Researcher: A proline at the start of a helix sits amid the hydrophobic side chains of this site, on a response regulator from Myxococcota.

The target is: MRILVVEDQDSIRKMIEALVQARGYSVTAVANGAKAIDVATTDPPKLVLLDLMLPGQYDGFEVCRRLRADPTTRSIPVIIISALDDPDSRAKATDAGANAYYTKPFSPIALLKEIERQVGAG

The starting nanobody is: QVQLVESGGGLVQPGGSLRLSCAASGFTLSKYVMNWYRQVPGQGLEWVTSILSSGIAFYADSVKGRFTVSRDNPKSTVSLQMNSLKPEDTGVYYCMAFATTNIDEQHWGQGTQVTVSS

Computed backbone of the complex, before any changes:
């Protein structure tokens, strides 16, 4: 089972990778939205962990919208992980099609439980 | 049987320091994610920090920069160094362990009281 991690900060990306790999998932980690879309469409993951604040052409809201627009990736669960905790950001993430929203920093067990809930794996 | 026992709690003035310890028995510590939670008066359990078997640590924003978690796998202990303590850090601190291969089975200690009061 593969998880796509989209996070531009190296230390946070490595922390998430380590956690997800320790559970036994395969991980592809990318640092920007354009790469995230490319990877997701070329080799669809079981789930996407997506930061909202990404550099470059596509922020996390746009990544999520594009994943939902493409039949290849439309059904892939998307969990948002963001430093933004305001109601507007949460509403925009929901409108873009996110399945869950976690504010950074997050507890490891809470994130792992949410991943398992979305993919149905134990 | 799996057991976790916390120690090191006490009464301390604001700005002070405490070091909590969690002693583990009945399992191989190196295969577990170790966690600290606290029960703050008037609310439920609050996640404080976690440390992976690799040594990578996660911290809640309210404690980042002030608390440091560490593990000593040979001694089967996890420590929480708490510096610059504030009244809002008051609570019962619990050590919790889970294996990433079985996250539904969580092992909890009995807790140790930390009181930060002038």
């Amino acid at each position: 089972m593969r998880i796509l991690v989209v996070e531009d900060q190296d230390s946070i990306r490595k922390m998430i990778e380590a956690l997800v790999q320790a559970r036994g998932y395969s991980v592809t980690a990318v640092a920007n939205g354009a790469k995230a879309i490319d990877v997701a469409t070329t080799d669809p993951p079981k789930l996407v962990l997506l930061d909202l604040m990404l550099p470059g052409q596509y922020d996390g809201f746009e990544v999520c919208r594009r994943l939902r627009a493409d039949p290849t990736t439309r059904s892939i669960p998307v969990i948002i992980i963001s430093a933004l905790d305001d109601p507007d950001s949460r509403a925009k993430a929901t409108d873009a099609g996110a399945n869950a929203y976690y504010t950074k920093p997050f507890s490891p067990i809470a994130l792992l439980k949410e991943i398992e809930r979305q993919v149905g794996a134990g | 049987q799996v057991q976790l026992v916390e120690s090191g709690g006490g009464l301390v003035q604001p700005g002070g320091s405490l070091r909590l310890s969690c002693a583990a028995s009945g399992f191989t510590l190196s295969k577990y994610v170790m966690n600290w939670y606290r029960q703050v008066p008037g609310q439920g359990l609050e996640w404080v920090t976690s440390i992976l078997s690799s040594g990578i640590a996660f911290y809640a924003d309210s404690v980042k920069g002030r608390f440091t978690v560490s593990r000593d796998n040979p001694k089967s202990t996890v420590s929480l160094q708490m510096n610059s303590l504030k009244p809002e850090d008051t609570g019962v601190y619990y050590c919790m362990a889970f294996a990433t291969t079985n996250i539904d089975e969580q092992h909890w200690g009995q807790g140790t009281q930390v009181t930060v009061s002038s």

Modeller: That is target Pro108, contacted by binder Trp47, Ser50 and Phe58. Numbering is sequential along each chain, not by an antibody scheme. All structures and outcomes here are computed predictions about the interface, not measurements.

Researcher: Do S54V, I56F, F58I and T101R let the binder engage more strongly?

Modeller: Yes, more strongly, by prediction, making this the working design. In CDR2, Phe56 extends the old contact with target Met15 to Lys14 and Ala18, plausibly because a ring covers more helix. Ile58 keeps target Met15 and Pro108 but loses Leu19 and Phe106, while binder Val54 and Arg101 only graze the surface. No single mutation can take the credit.

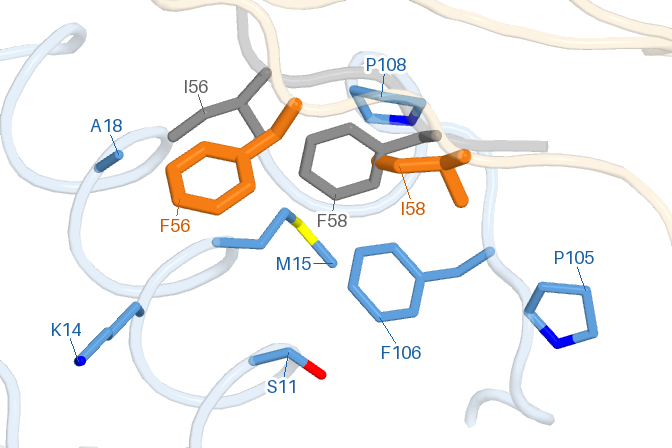
F58I and I56F near target Met15 and Pro108, with old side chains gray, new ones orange and target residues blue. Only one of the repeated predictions is pictured each time, with dashes for its possible hydrogen bonds; only those that persist from model to model count as bonds in the text.

Researcher: Does the I58R, Y59F, R101G, I103F mutant bind more tightly or more loosely?

Modeller: Far more loosely, the prediction says, with no reliable placement. One possible cause is arginine bringing charge to where Ile58 meets nonpolar target Met15 and Pro108.

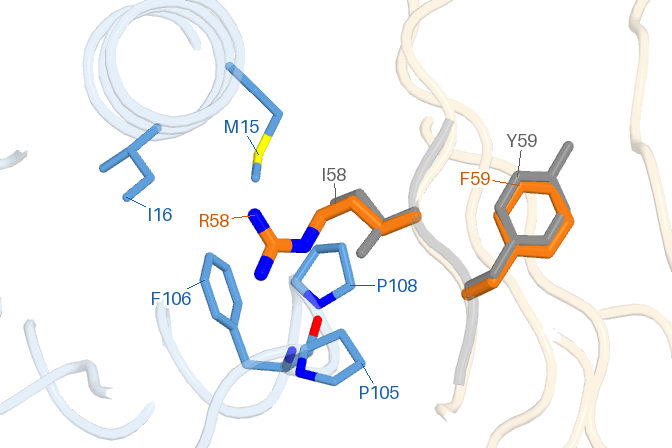
I58R and Y59F overlaid on the earlier pose, near target Met15 and Pro105.

Researcher: Does binding improve with S50T, F56Y, I58L and Y59I?

Modeller: No, predicted binding declines sharply, and the docking is uncertain. Three mutations alter residues lying against target Met15 or Pro108, so shape may matter even when chemistry changes little.

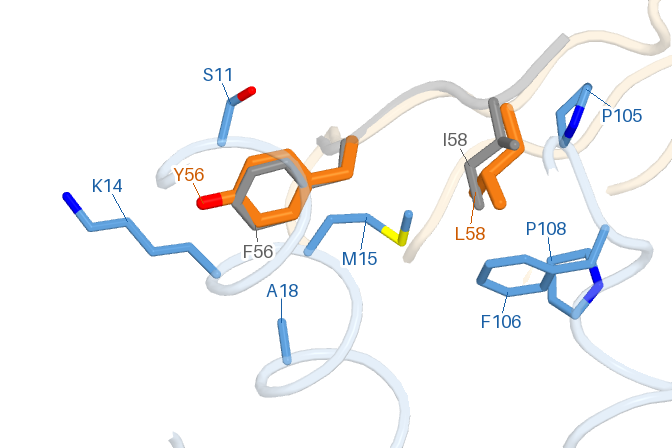
F56Y and I58L near target Met15, Ala18 and Pro108.

Researcher: Where does T100A with I103F stand?

Modeller: Far behind the working design, with no dependable predicted complex. In CDR3, alanine removes Thr100's hydroxyl and some bulk beside target Ala22, while phenylalanine may crowd Ile103's place against target Leu112 and Lys113.

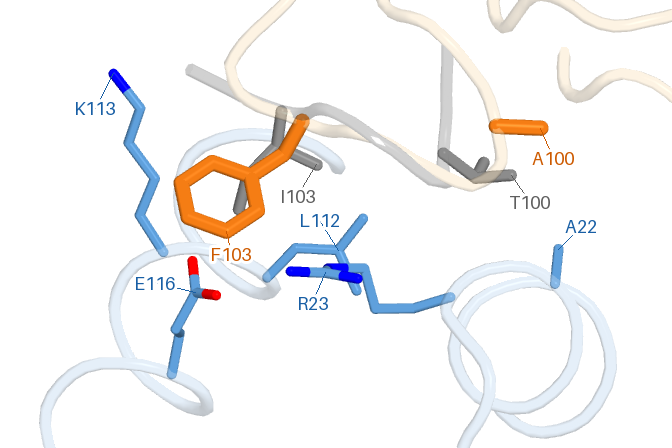
I103F and T100A overlaid on the earlier pose, near target Ala22 and Leu112.

Researcher: Do S50N, Y59L, T100K and Q106A strengthen engagement?

Modeller: No, it is predicted to be much weaker, with no settled orientation. Lys100 may be repelled by target Arg23, and Ala106 shortens a side chain that rests on target Ile109.

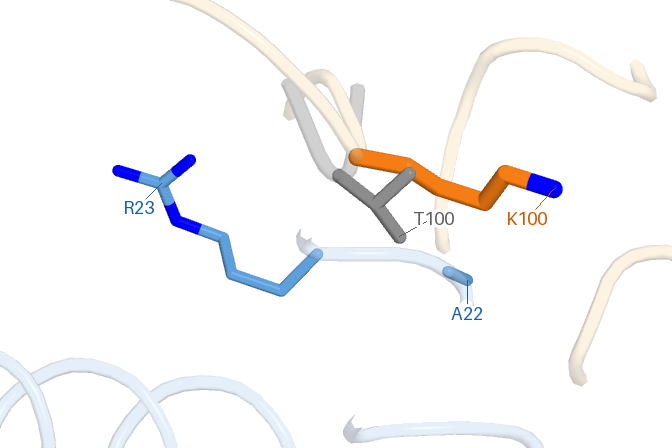
T100K overlaid on the earlier pose, beside target Ala22 and Arg23.

Researcher: Is binding tighter or looser with V33W and F98G?

Modeller: Much looser, as modelled, and the arrangement is unresolved. Glycine deletes the ring covering target Pro108, Ile109 and Leu112, and tryptophan may not fit where Val33 meets that proline.

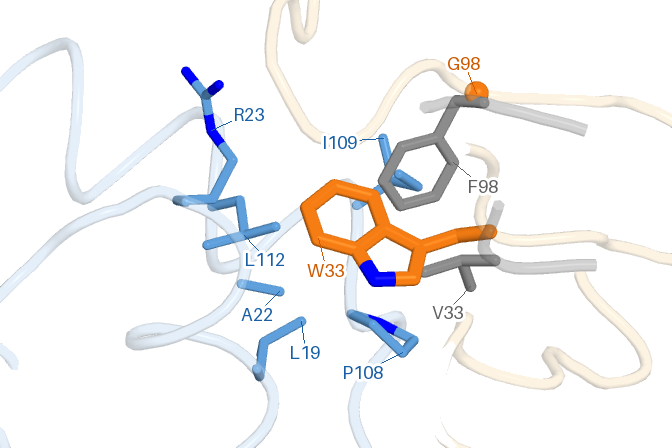
V33W and F98G near target Pro108, Ile109 and Leu112.

Researcher: Do F56I, T100V, R101Y and E105I improve binding?

Modeller: No, computed binding declines steeply. Ile56 loses target Lys14 and Ala18, and binder Leu52 loses target Met15 and Pro108, suggesting poorer CDR2 packing. Val100 gives up threonine's hydrogen bond to target Ala22, Tyr101 gains a backbone hydrogen bond to target Arg23, and Ile105 makes no lasting contact.

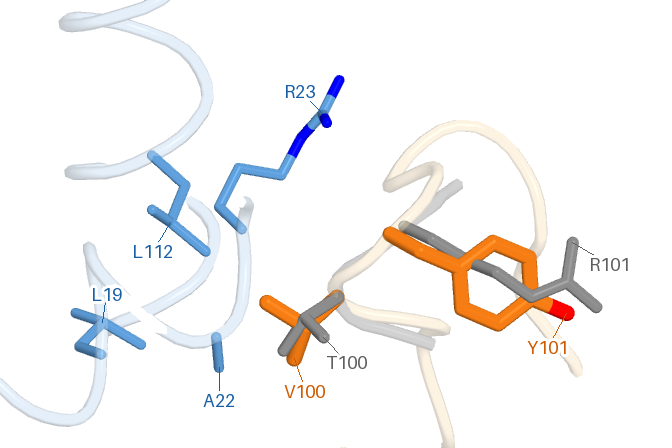
T100V and R101Y near target Ala22 and Arg23.

Researcher: Where do S50R and L52V leave the binder?

Modeller: Far behind in the predictions, without a credible pose. Arginine may be too large for Ser50's spot against target Pro108, and valine shortens Leu52's reach toward target Met15 and Leu19.

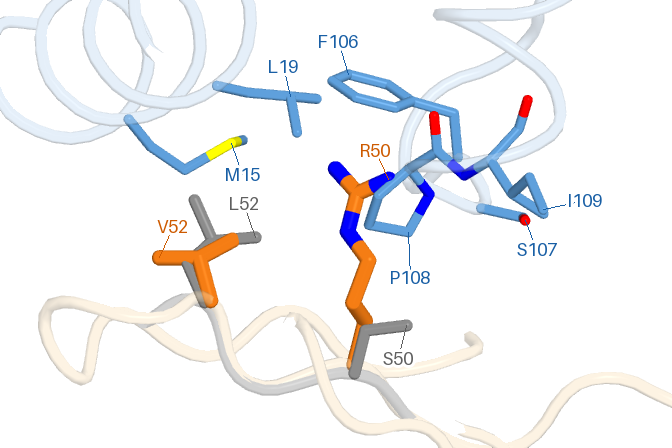
S50R and L52V overlaid on the earlier pose, near target Leu19 and Pro108.

Researcher: Do A57T and T100V make it engage more strongly?

Modeller: Yes, it is predicted to engage more strongly, and both join the working design. Val100 stays against target Ala22 without threonine's hydrogen bonds, so nonpolar contact apparently suffices. Binder Arg101 now lies against target Arg23, and binder Ile103 reaches target Glu116. Position 57 makes no stable contact before or after, though an indirect contribution is possible.

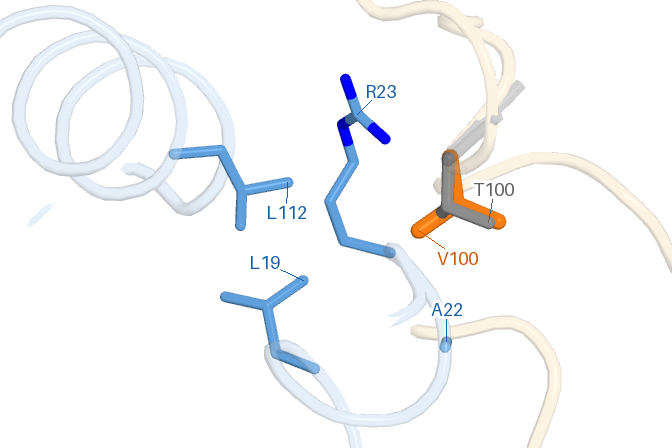
T100V near target Leu19, Ala22 and Arg23.

Researcher: Does the L52F, M96F mutant hold more tightly or more loosely?

Modeller: Far more loosely, by prediction. Phe52 keeps target Leu19 and trades Met15 for Pro108, Phe96 retains methionine's contact with target Ile109, and binder Arg101 slips off target Arg23. These modest shifts do not readily explain so large a drop.

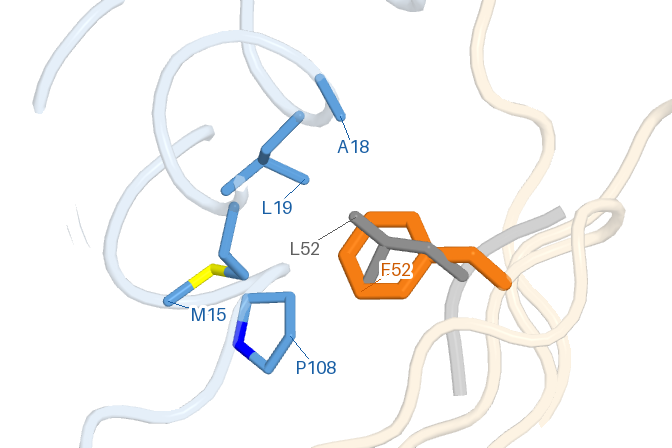
L52F near target Met15, Leu19 and Pro108.

Researcher: Is binding improved by L52E and I103T?

Modeller: No, expected binding falls greatly, and no trustworthy structure emerges. Glutamate puts charge where Leu52 meets target Met15 and Leu19, probably a costly burial, while threonine offers target Leu112 less nonpolar surface.

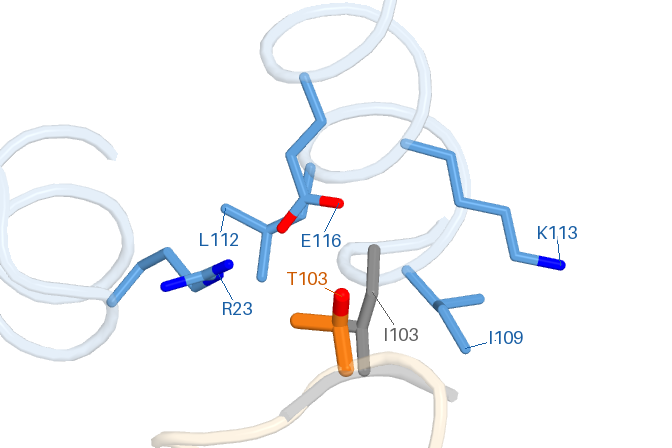
I103T overlaid on the earlier pose, near target Leu112, Lys113 and Glu116.

Researcher: How does L52G with F56Y compare with the working design?

Modeller: Far behind, as computed, with its placement unclear. Glycine removes the side chain covering target Met15 and Leu19, and tyrosine adds a hydroxyl to the ring lying against that same helix. Either could be responsible.

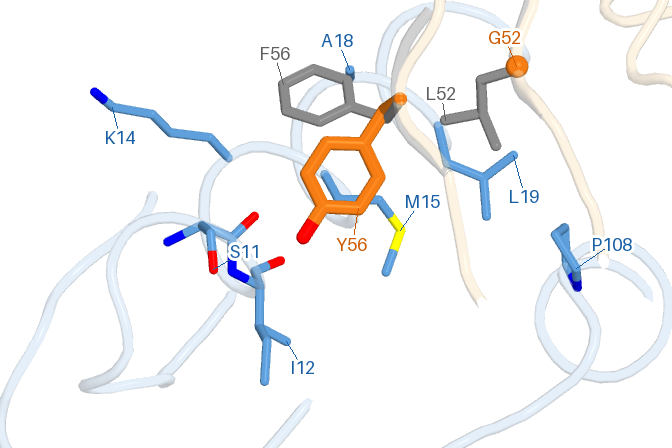
F56Y and L52G overlaid on the earlier pose, near target Met15 and Leu19.

Researcher: Do F56I and V100L give stronger engagement?

Modeller: No, it is predicted to be weaker. Ile56 keeps only target Met15, losing Lys14 and Ala18. Leu100 keeps target Ala22 and adds a backbone hydrogen bond to Arg23, but binder Arg101 stops packing there. The lost packing seems to outweigh the gain.

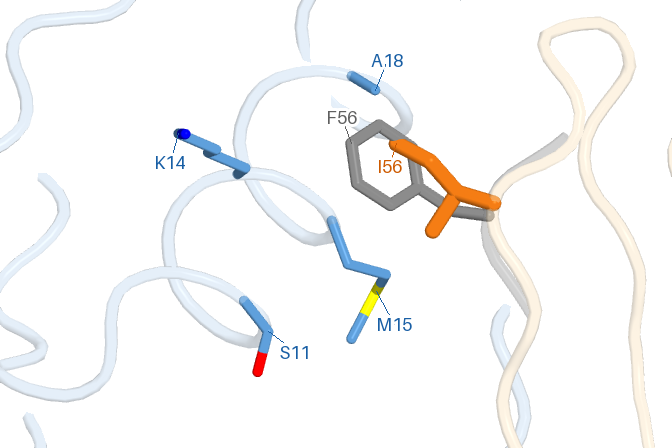
F56I near target Lys14, Met15 and Ala18.

Researcher: Do L52A and I58L tighten or loosen binding?

Modeller: They loosen it greatly in the model. Ala52 keeps target Met15 but loses Leu19, while Leu58 leaves target Pro108 for Ile12 and Phe106. Binder Val33 also loses that proline, so the centre of the site looks less well covered.

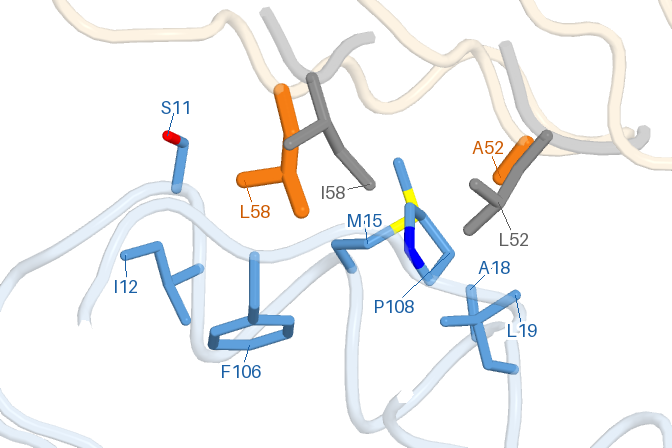
I58L and L52A near target Ile12, Leu19 and Pro108.

Researcher: Does pairing F56I with V100M improve binding?

Modeller: No, predicted binding declines heavily. Ile56 again holds only target Met15. Met100 reaches beyond target Ala22 to Arg23 and Leu112, yet binder Val33 and Arg101 lose their packing. With Ile56 present, methionine appears to suit position 100 less than leucine does.

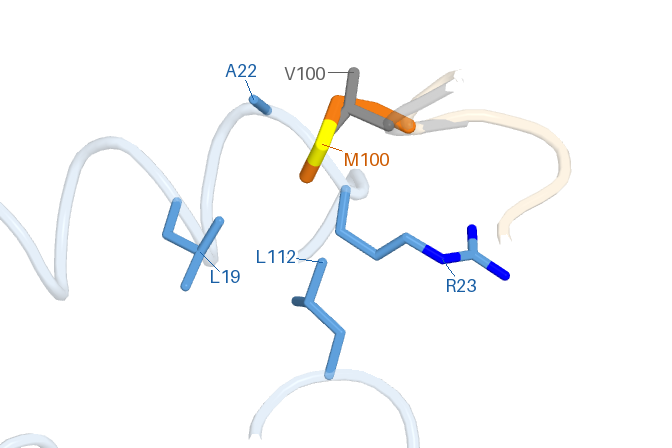
V100M near target Ala22, Arg23 and Leu112.

Researcher: Where does the F56T, F98R mutant stand?

Modeller: Far behind the working design in predicted binding, and its position on the target is in doubt. Threonine probably cannot span target Lys14, Met15 and Ala18 as Phe56 does. Arginine brings charge to where Phe98 covers target Pro108, Ile109 and Leu112, a patch likely to prefer a hydrophobic partner.

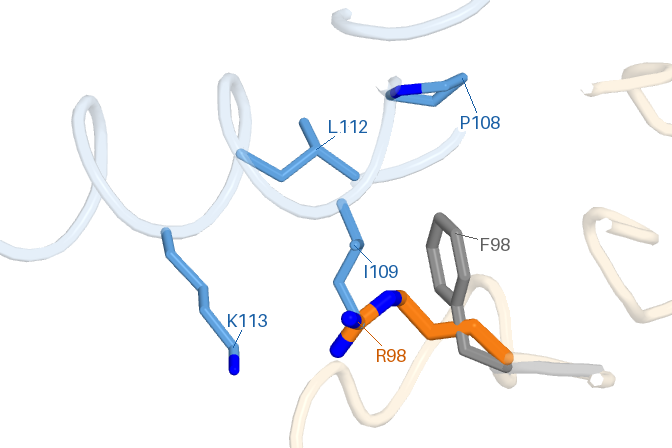
F98R overlaid on the earlier pose, near target Pro108, Ile109 and Leu112.

Researcher: Do K31D, I58F, E105D and Q106K let the binder engage more strongly?

Modeller: No, about as strongly, by prediction, so the working design stays. Phe58 keeps target Met15 and Pro108 and adds target Phe106, while binder Lys106 loses glutamine's contact with target Ile109 and sits near the like charge of target Lys113. Those effects may cancel. Binder positions 31 and 105 form no persistent contacts.

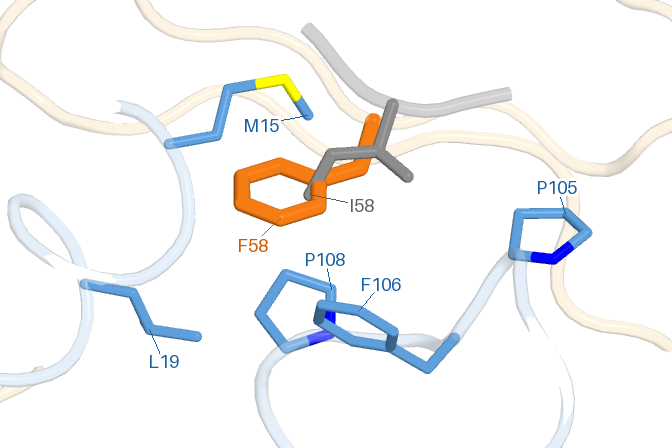
I58F near target Met15, Phe106 and Pro108.

Researcher: Does the N35R, S50A, I58M, R101T mutant bind more tightly or more loosely?

Modeller: Far more loosely, as modelled, with no convincing fit. In CDR1, Asn35 only brushes target Pro108, and a long, charged arginine may crowd that spot. Ala50 and Met58 reshape two more of the proline's neighbours, while Thr101 shortens the side chain resting on target Arg23. Their separate effects cannot be told apart.

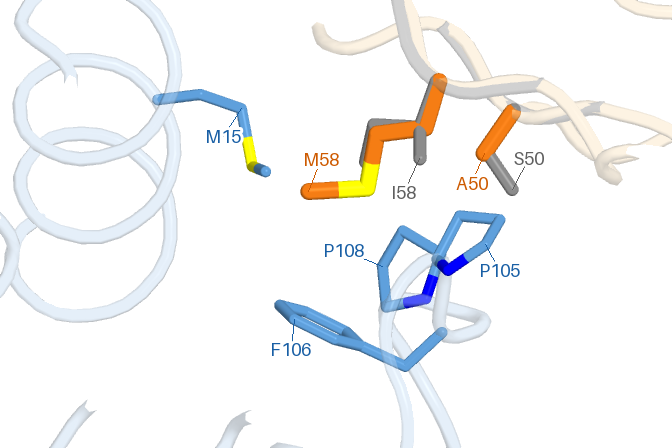
I58M and S50A overlaid on the earlier pose, near target Met15 and Pro108.

Researcher: Does binding improve with A99N and I103L?

Modeller: Yes, predicted binding improves, and both mutations enter the working design. Leu103 keeps target Leu112 and Lys113 and exchanges Glu116 for Arg23, perhaps because its different branching lets it bridge the two helices. Binder Val100 gains a backbone hydrogen bond to target Arg23. Position 99 has no lasting contact as alanine or asparagine, but it could influence the loop's shape, so the gain belongs to the pair.

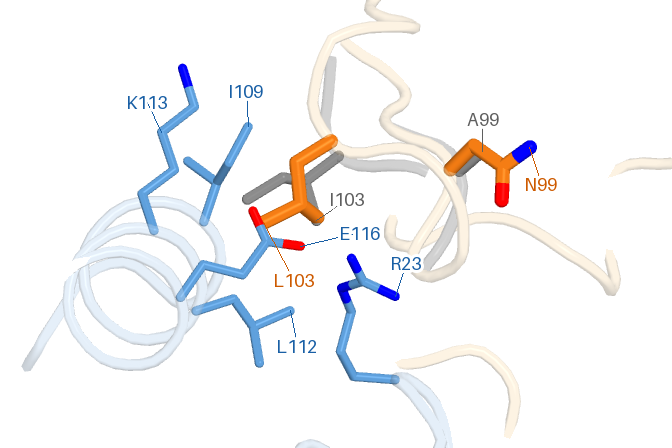
I103L and A99N with target Arg23, Leu112 and Lys113.

Researcher: Which design comes out best overall?

Modeller: This last one, carrying S54V, I56F, A57T, F58I, A99N, T100V, T101R and I103L. It is predicted to bind far better than the starting nanobody, and its interface is modelled with confidence.

Its sequence is: QVQLVESGGGLVQPGGSLRLSCAASGFTLSKYVMNWYRQVPGQGLEWVTSILSVGFTIYADSVKGRFTVSRDNPKSTVSLQMNSLKPEDTGVYYCMAFNVRNLDEQHWGQGTQVTVSS

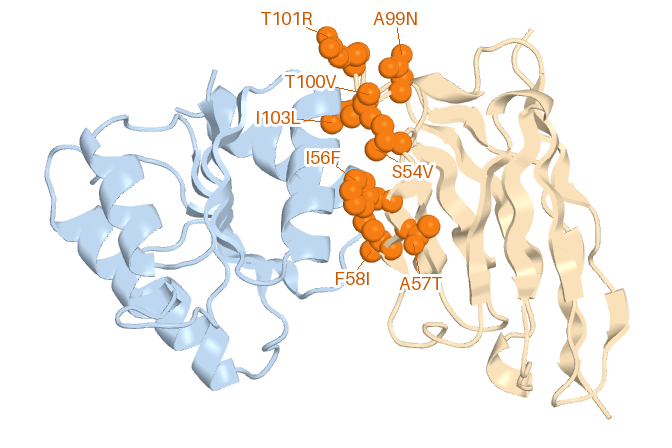
The whole final complex, with the target pale blue, the binder pale orange and the side chains that differ from the start as orange spheres.

Researcher: What does this target want from a binder?

Modeller: The predictions favor closely fitted, mostly nonpolar cover of two helices and the adjoining loop. Binder Val33, Trp47, Ser50, Ile58 and Phe98 surround target Pro108, while binder Met96, Phe98 and Gln106 meet target Ile109. In CDR2 they favor leucine at 52 against target Leu19 and phenylalanine at 56 across target Lys14, Met15 and Ala18, with isoleucine or perhaps phenylalanine at 58. In CDR3 they favor a compact valine at 100 on target Ala22, arginine at 101 along target Arg23, and leucine at 103 between the helices.

They disfavor mutants that bring charge onto the hydrophobic patch at binder positions 50, 52, 58 or 98, strip the rings from 56 or 98, resize Leu52, or add bulk at 33 or 35 beside the proline. Since every mutant carries several mutations, these preferences are inferences from combinations.